User: The target is an RNase H type-1 domain-containing protein from Chenopodiaceae, possibly just one domain of it, and the binder is a nanobody.

Target sequence: MGSLRLFQAVSKGHFAARDAVFRNSPYDSASILAEASNAVMQYQLPEAQRLDSRVANIGRNPCGEADTVLQIAGSWHKRSMTGGAAWIMKDDRLQTIHGSCLQTSGVSALQMDALACLHGIKWAATHRLHNVSIYTGSRNLVELLQGSMPLDITLLWTIQEIRGQALLLNWCCVHKVSRSQFRQAQNAAIACRAGLLTPENF

Starting nanobody: QVQLQESGGGLVQPGGSLRLSCAASGSIFSINFMGWYRQAPGKQRELVAAINTEGRIWYADSVKGRFTISRDNAKNTVYLQMNSLKPEDTAVYYCTAFTISTLSQYWGQGTQVTVSS

Predicted complex (target, then binder):
């Protein structure tokens, strides 16, 4: 997503630098530049979102005060190709922990983070949570969801599913946070990867 | 809160054996699993072995077949029998307990295991 906008912005800069050479065909050049400029403008995220590398808005509406904060984490073991994904919500009022985990095989740590995000969003929807802030330790996941890094073919379907599921919520923002703000999900993902924690334990 | 009391570390020659013990006290009914992590100098802490309340056991590939974890439920104690020790097993070994109710991980003080070179 971000790569198309970057290509269009770079192309616009190239055309501007060569504008003096092509002034004799202004309607063709101007029409192309206007069309590319409009596409970049329509696709471009708000300036505040684009400058903040730690937040991705993946839902329909701007994010405000959340119904819940959902910690997510993945854990991946390269030699065995096994992974764990966890999505955790704390209810401080009731002193309870909610969420679940998934053990699966996979090809990267980023894939496990993406799966935790996907299953966390689905989990929130089934529990009728509509305004969701997602906390992750993965800067790469946030950048991938912003469209500011190239899609890996191994993640394409998962990212499409994340976006589709997030559009079913009222709003959804994914935040890169410090370890203390997602540590419980990290602990659960590691334990689940090891087979020591299962969905039945929740 | 969970408190963990470790014992059993020390110096041993390659091929030797050690047995680590860790007793849990406090809120022990909330413990989902107990186990052992280790940390060698300059490396990240890694899970070595763990056992949960249902008897499921996990071992790191590097210790499989040489280390055995066991649990005495009556004493709320886990043991790590370490056989055929190698110099690369040299590390500080930390007992850990994990509670599902708070998703909290508790740590012992660590015990040094040194396999002489």
């Amino acid at each position: 997503m971000g790569s198309l906008r970057l290509f269009q912005a770079v192309s616009k800069g190239h055309f501007a630098a060569r504008d003096a050479v092509f002034r004799n065909s202004p309607y063709d050049s101007a029409s192309i530049l206007a069309e590319a400029s409009n596409a970049v403008m329509q696709y471009q995220l708000p300036e505040a979102q684009r400058l903040d590398s730690r937040v991705a808005n993946i839902g329909r509406n701007p994010c405000g005060e959340a119904d819940t904060v959902l910690q997510i984490a993945g854990s991946w073991h390269k030699r065995s190709m096994t992974g764990g994904a966890a999505w955790i919500m704390k209810d401080d009022r009731l002193q309870t922990i909610h969420g679940s985990c998934l053990q699966t095989s996979g090809v990267s740590a980023l894939q496990m983070d993406a799966l935790a995000c996907l299953h966390g969003i689905k989990w929130a929807a089934t529990h009728r949570l509509h305004n969701v802030s997602i906390y992750t330790g993965s800067r790469n996941l946030v950048e991938l969801l912003q469209g500011s890094m190239p899609l890996d073919i191994t993640l394409l379907w998962t990212i499409q599913e994340i976006r589709g599921q997030a559009l079913l919520l009222n709003w959804c923002c994914v935040h890169k946070v410090s370890r203390s703000q997602f540590r419980q999900a990290q602990n659960a993902a590691i334990a689940c990867r090891a087979g020591l924690l299962t969905p039945e334990n929740f | 809160q969970v408190q963990l009391q470790e014992s059993g570390g020390g110096l041993v020659q390659p091929g030797g054996s050690l047995r680590l013990s860790c007793a849990a006290s406090g809120s022990i009914f909330s413990i989902n699993f107990m186990g052992w992590y280790r940390q060698a100098p300059g490396k990240q802490r890694e899970l070595v072995a763990a056992i949960n309340t249902e008897g499921r056991i996990w071992y790191a590939d590097s210790v499989k077949g040489r280390f055995t974890i066991s649990r005495d439920n009556a004493k709320n104690t886990v043991y790590l029998q370490m056989n055929s020790l190698k110099p690369e097993d040299t590390a500080v070994y930390y007992c850990t307990a994990f509670t599902i109710s708070t998703l909290s991980q508790y740590w012992g003080q660590g015990t040094q295991v040194t396999v002489s070179s």

Where is the binding site?

Expert: It spans a helical stretch of the target from R183 to A194, the following loop with L196, L197, N201 and F202, and nearby R79, I88 and I97. Every structure and binding effect here comes from computational prediction, not measurement. Numbering runs sequentially along each chain, without an antibody scheme.

User: What does S104D do in the binder's CDR3?

Expert: S104 has no consistent contact with the target. The replacement is predicted to boost binding greatly, and this mutant becomes the incumbent, the design that further replacements build on. D104 forms a salt bridge with target R183, and binder D61 gains another with target R79. Pairing opposite charges probably explains the gain.

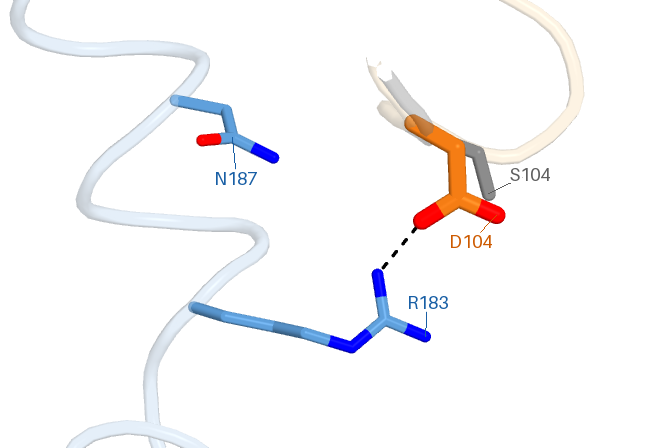
S104D beside target R183 and N187, with the old side chain gray, the new one orange and target residues blue. In every panel, a dashed line is a polar contact in that particular model; the text follows the consensus of the predictions, so the two can differ.

User: What about D104W?

Expert: D104 pairs with target R183. With tryptophan there, the nanobody is expected to be a much weaker binder. No reliable pose emerges, so new contacts are unknown, but an uncharged ring cannot supply the salt bridge.

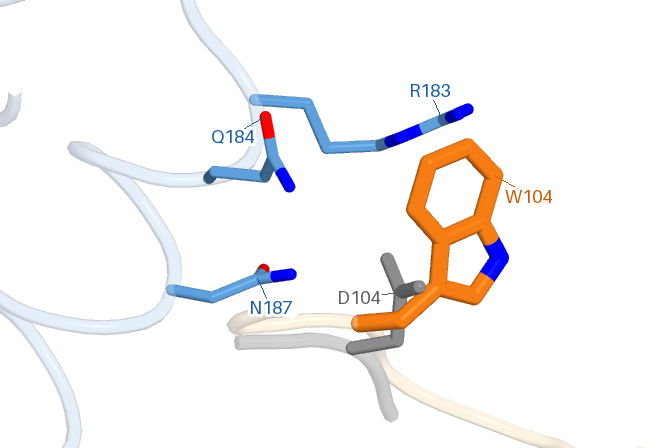
D104W near target R183, Q184 and N187.

User: And W58G, in CDR2?

Expert: W58 rests against target A194. Glycine is predicted to destabilize the complex severely, and the binder cannot be placed with confidence. Removing the side chain probably costs contact surface and may loosen the binder's backbone.

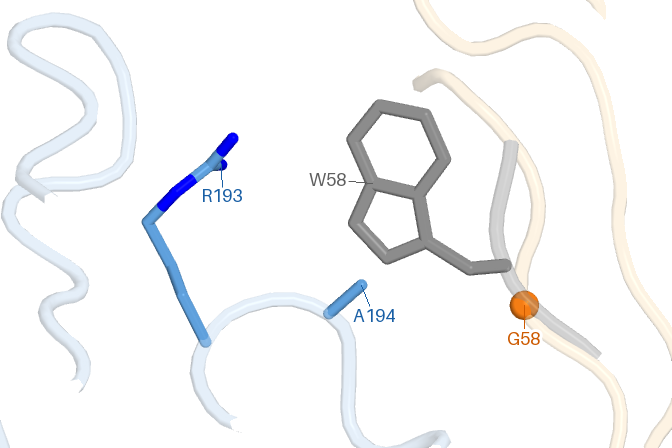
W58G near target R193 and A194.

User: How does F98M fare?

Expert: F98, in CDR3, lies against target N187 and L197. The mutant comes out behind in the prediction. Methionine keeps both partners and adds A191, but binder L103 loses a contact with target F202. A rigid ring may support this part of CDR3 better than a flexible chain does.

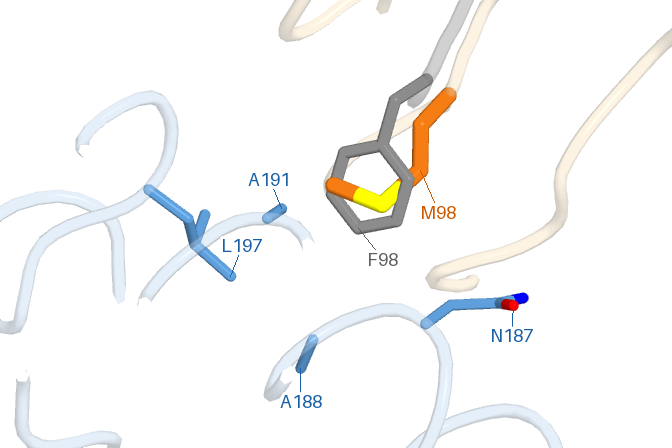
F98M among target N187, A188, A191 and L197.

User: What happens with W58R?

Expert: Exchanging the ring on target A194 for arginine leaves predicted binding about the same, so the incumbent keeps W58. Arginine lies along target G195 and L196 and hydrogen-bonds to the G195 backbone, while binder F98 reaches target A191. However, binder N52 loses its hydrogen bond to the target's L196 backbone, and D61 its salt bridge. The gains and losses seem to cancel.

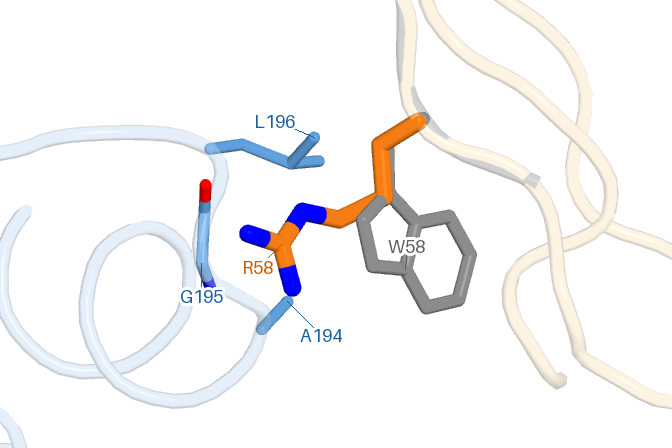
W58R near target A194, G195 and L196, with the old binder laid onto the new pose.

User: And D104F?

Expert: This replaces the acid facing target R183, and it is expected to reduce affinity sharply. Phenylalanine leans on target Q184 instead, which apparently cannot make up for the lost charge pair.

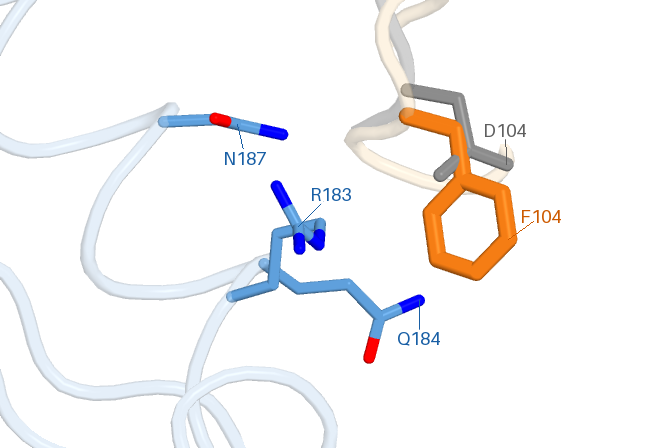
D104F beside target R183, Q184 and N187.

User: What does L103V do?

Expert: L103, in CDR3, nestles among target I88, I97, Q184 and F202, and its backbone hydrogen-bonds to N187. Valine is predicted to diminish binding greatly. Of those partners it keeps only I97 and Q184. The pose shifts and D104 loses its salt bridge, though binder I100 picks up target F202. The shorter, beta-branched side chain probably cannot span this largely hydrophobic patch.

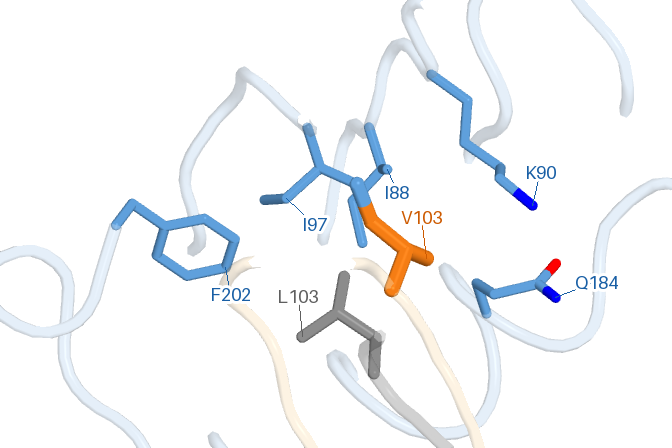
L103V among target I88, K90, I97, Q184 and F202.

User: What about I51Y?

Expert: I51, in CDR2, only grazes target L196. The mutant is expected to be a weaker binder. Tyrosine finds no lasting contact, while binder E54 gains a hydrogen bond to target N201. These contacts do not readily explain the decline.

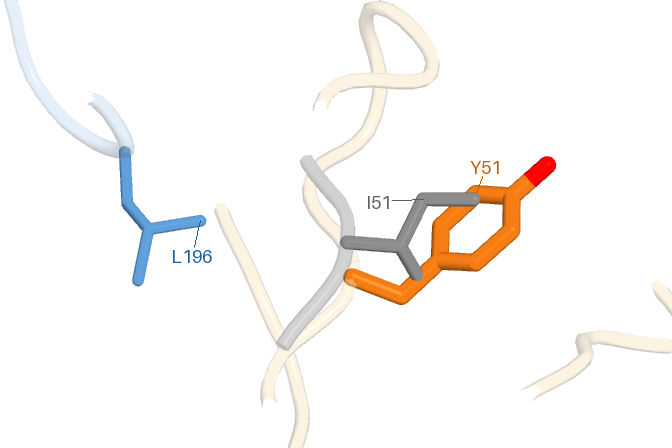
I51Y near target L196.

User: Suppose W58L, F98M and I100V come together?

Expert: In the incumbent, W58 touches target A194, F98 touches N187 and L197, and I100 touches N201. The combination comes out far behind in the prediction. L58 moves to target G195 and L196, M98 meets N187 and A191 but not L197, and V100 stays on N201. Binder D61 also loses its salt bridge. F98M is unfavorable alone and may contribute, but the shares of the other two cannot be separated.

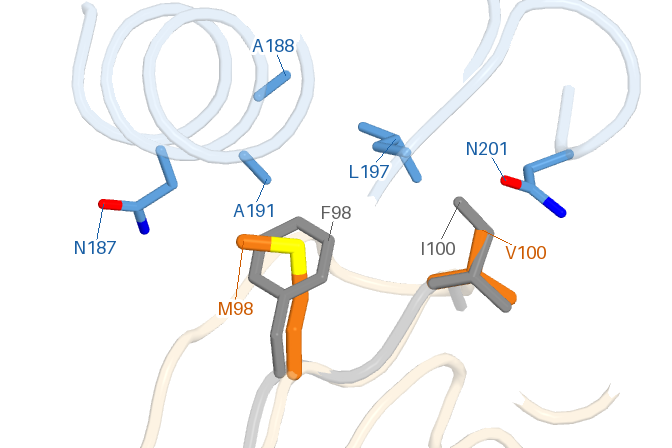
F98M and I100V near target N187, A188, A191, L197 and N201.

User: How about D104Q?

Expert: Swapping the partner of target R183 for glutamine is predicted to destabilize the complex markedly. Q104 settles on no target residue. Its amide is polar but neutral, which suggests that polarity alone is insufficient here.

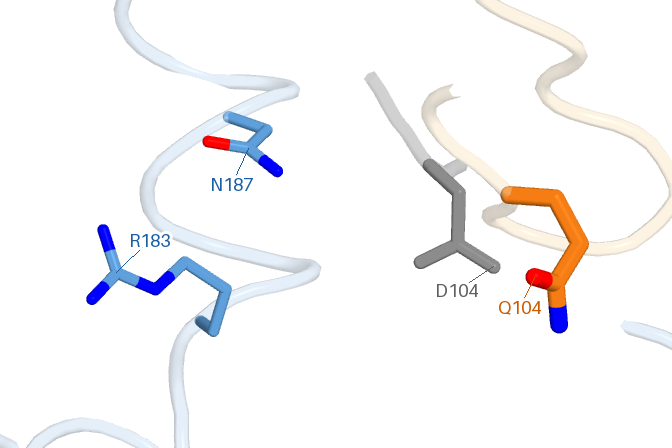
D104Q beside target R183 and N187.

User: And F98Y?

Expert: This adds a hydroxyl to the ring lying on target N187 and L197. It is expected to reduce affinity substantially. Y98 retains only L197, and binder L103 loses both its contact with target Q184 and its backbone hydrogen bond to N187. Binder Q105 now touches and hydrogen-bonds to N187. The hydroxyl may fit poorly and disturb the neighboring CDR3 residues.

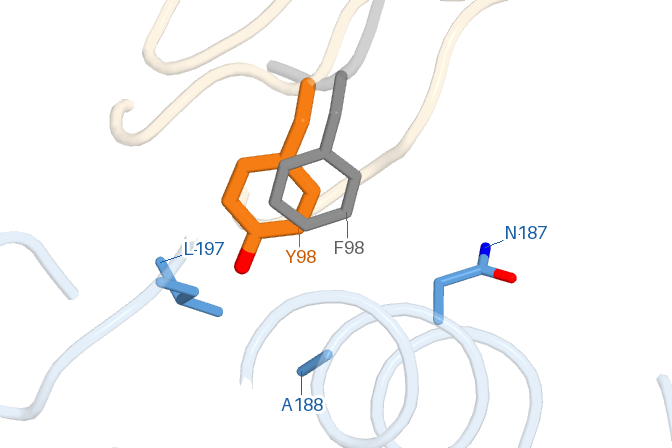
F98Y near target N187, A188 and L197.

User: What does A50Y change?

Expert: A50, in CDR2, sits against target L196. Tyrosine is predicted to diminish binding. It still touches L196, and binder F98 and I100 gain contacts, but binder F33 parts from target A191, W58 parts from A194, and N52 loses its hydrogen bond to L196. The large ring probably crowds its neighbors.

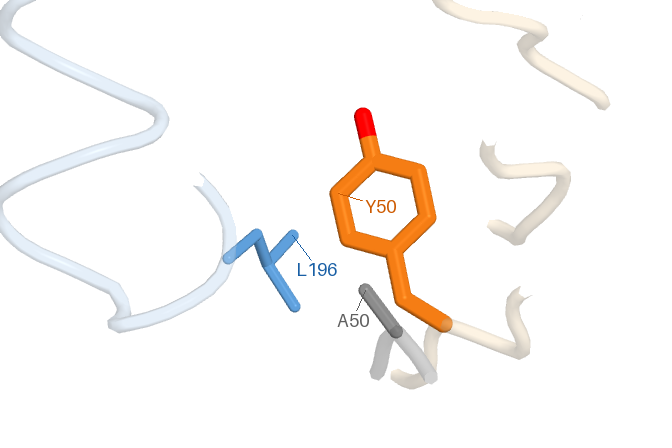
A50Y beside target L196.

User: What about D104G?

Expert: This removes the side chain that pairs with target R183, and the mutant falls far behind in the prediction. Glycine makes no regular contact. Binder F98 loses target L197, and L103 loses F202 and its hydrogen bond to N187. New contacts from binder N32 and I100 to the target loop apparently do not compensate. Extra CDR3 flexibility may compound the missing charge.

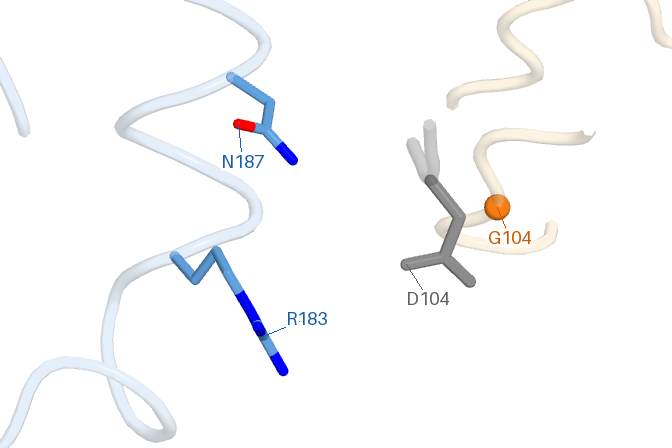
D104G beside target R183 and N187.

User: And N32F, A50V and L103Y together?

Expert: N32, in CDR1, brushes target L196, L197 and N201, and A50 touches L196. L103 occupies the patch of I88, I97, Q184 and F202, with its backbone bonded to N187. This mutant is expected to be a far weaker binder. It has no trustworthy pose, so contacts offer no explanation, and no single replacement can be blamed.

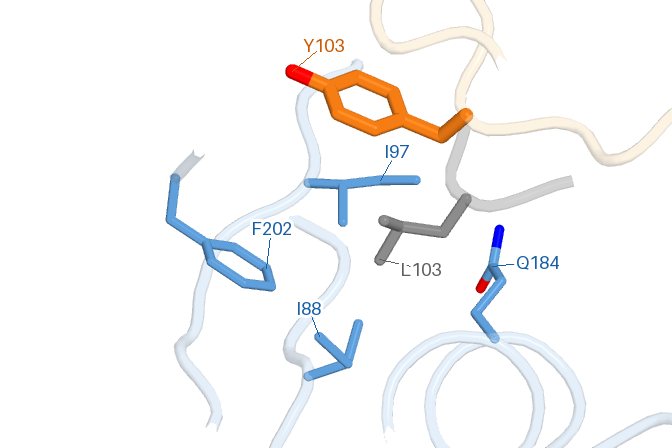
L103Y among target I88, I97, Q184 and F202, with the mutant laid onto the earlier design's pose.

User: How does D104Y fare?

Expert: Tyrosine in place of the aspartate bridging to target R183 is predicted to diminish binding steeply. Y104 has no persistent partner. As with the other neutral residues here, the absent negative charge is the likely cause.

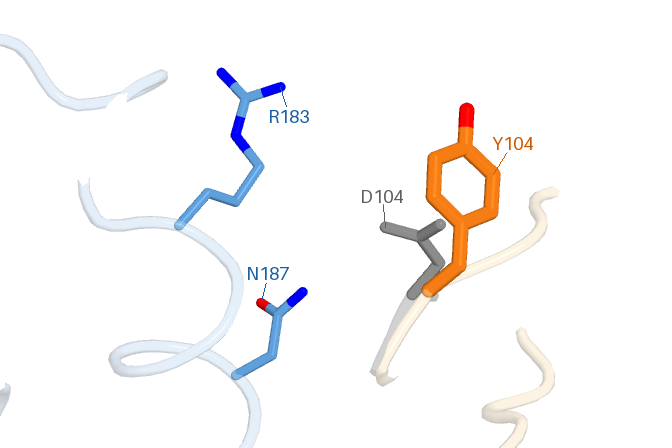
D104Y beside target R183 and N187.

User: What does Q105N do?

Expert: Q105, in CDR3, makes only glancing contact with target N187. The replacement is expected to enhance affinity, and it joins S104D in the incumbent. N105 itself has no stable contact, but D104 gains a hydrogen bond to target N187, while binder F98 loses target L197. The benefit may be indirect, with the shorter amide leaving room for D104.

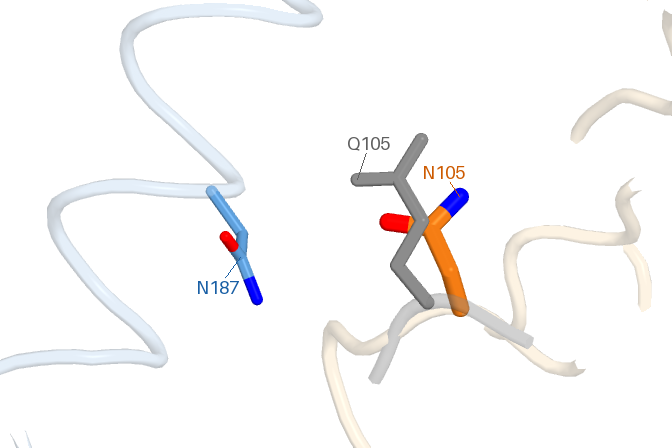
Q105N near target N187.

User: What about F29S, F33Y and L103Y together?

Expert: In CDR1, F29 has no regular target partner, while F33 touches A191 and L196. L103 still meets target I88, I97, Q184 and F202 and bonds to N187 through its backbone. The combination is predicted to stabilize the complex and becomes the incumbent.

S29 remains without a partner, and both tyrosines keep their predecessors' contacts. Binder N52 now rests on target L196, and F98 gains A188 and regains L197. Packing may be snugger overall, but no one replacement can take the credit. L103Y is evidently tolerated here, so the earlier triple containing it may have suffered from N32F, A50V or the different background.

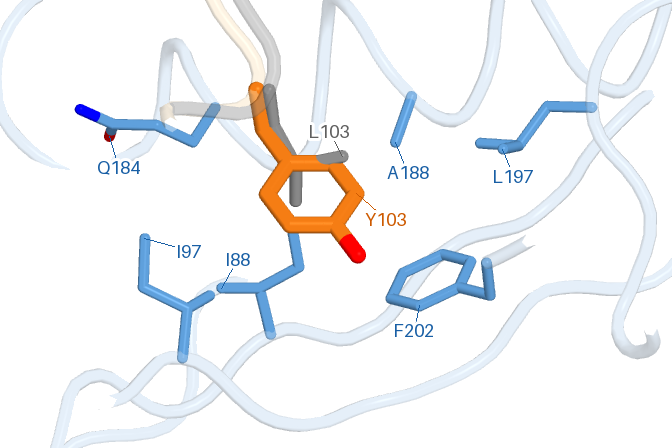
L103Y among target I88, I97, Q184, A188, L197 and F202.

User: Which design is best overall?

Expert: The one carrying F29S, F33Y, L103Y, S104D and Q105N. It is expected to be a much stronger binder than the starting nanobody, and its interface is predicted with confidence.

Final nanobody: QVQLQESGGGLVQPGGSLRLSCAASGSISSINYMGWYRQAPGKQRELVAAINTEGRIWYADSVKGRFTISRDNAKNTVYLQMNSLKPEDTAVYYCTAFTISTYDNYWGQGTQVTVSS

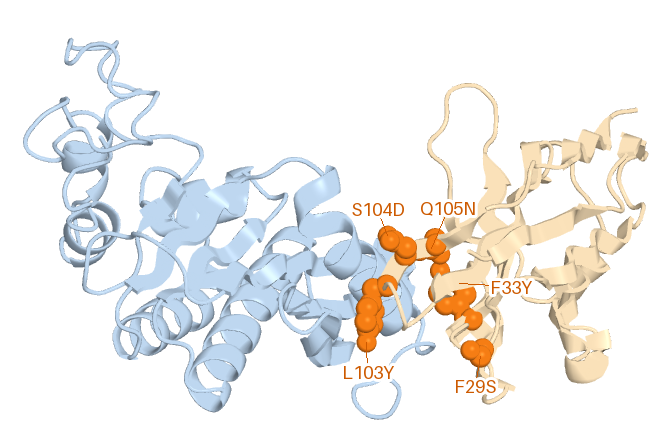
The whole final complex, with the target pale blue, the binder pale orange and side chains that differ from the start as orange spheres.

User: So what does this target want from a binder?

Expert: The predictions most clearly favor aspartate at binder position 104, engaging target R183 and N187. Serine, glycine, glutamine and the aromatics all do far worse, while glutamate is untested. Next door, at 105, asparagine is preferred to glutamine.

They also favor well-fitted hydrophobic contacts. Binder position 103 suits leucine or, in the final combination, tyrosine, both of which reach target I88 and F202 where valine does not. Position 98 prefers phenylalanine to methionine or tyrosine against target N187 and L197.

Around target L196, the favored design has an aromatic ring at binder position 33, a small alanine at 50, and N32 and N52 hydrogen-bonding to the target backbone. Position 58 appears to need a sizeable side chain, with tryptophan and arginine about equal. The predictions argue against glycine there, and against tyrosine at 50 or 51.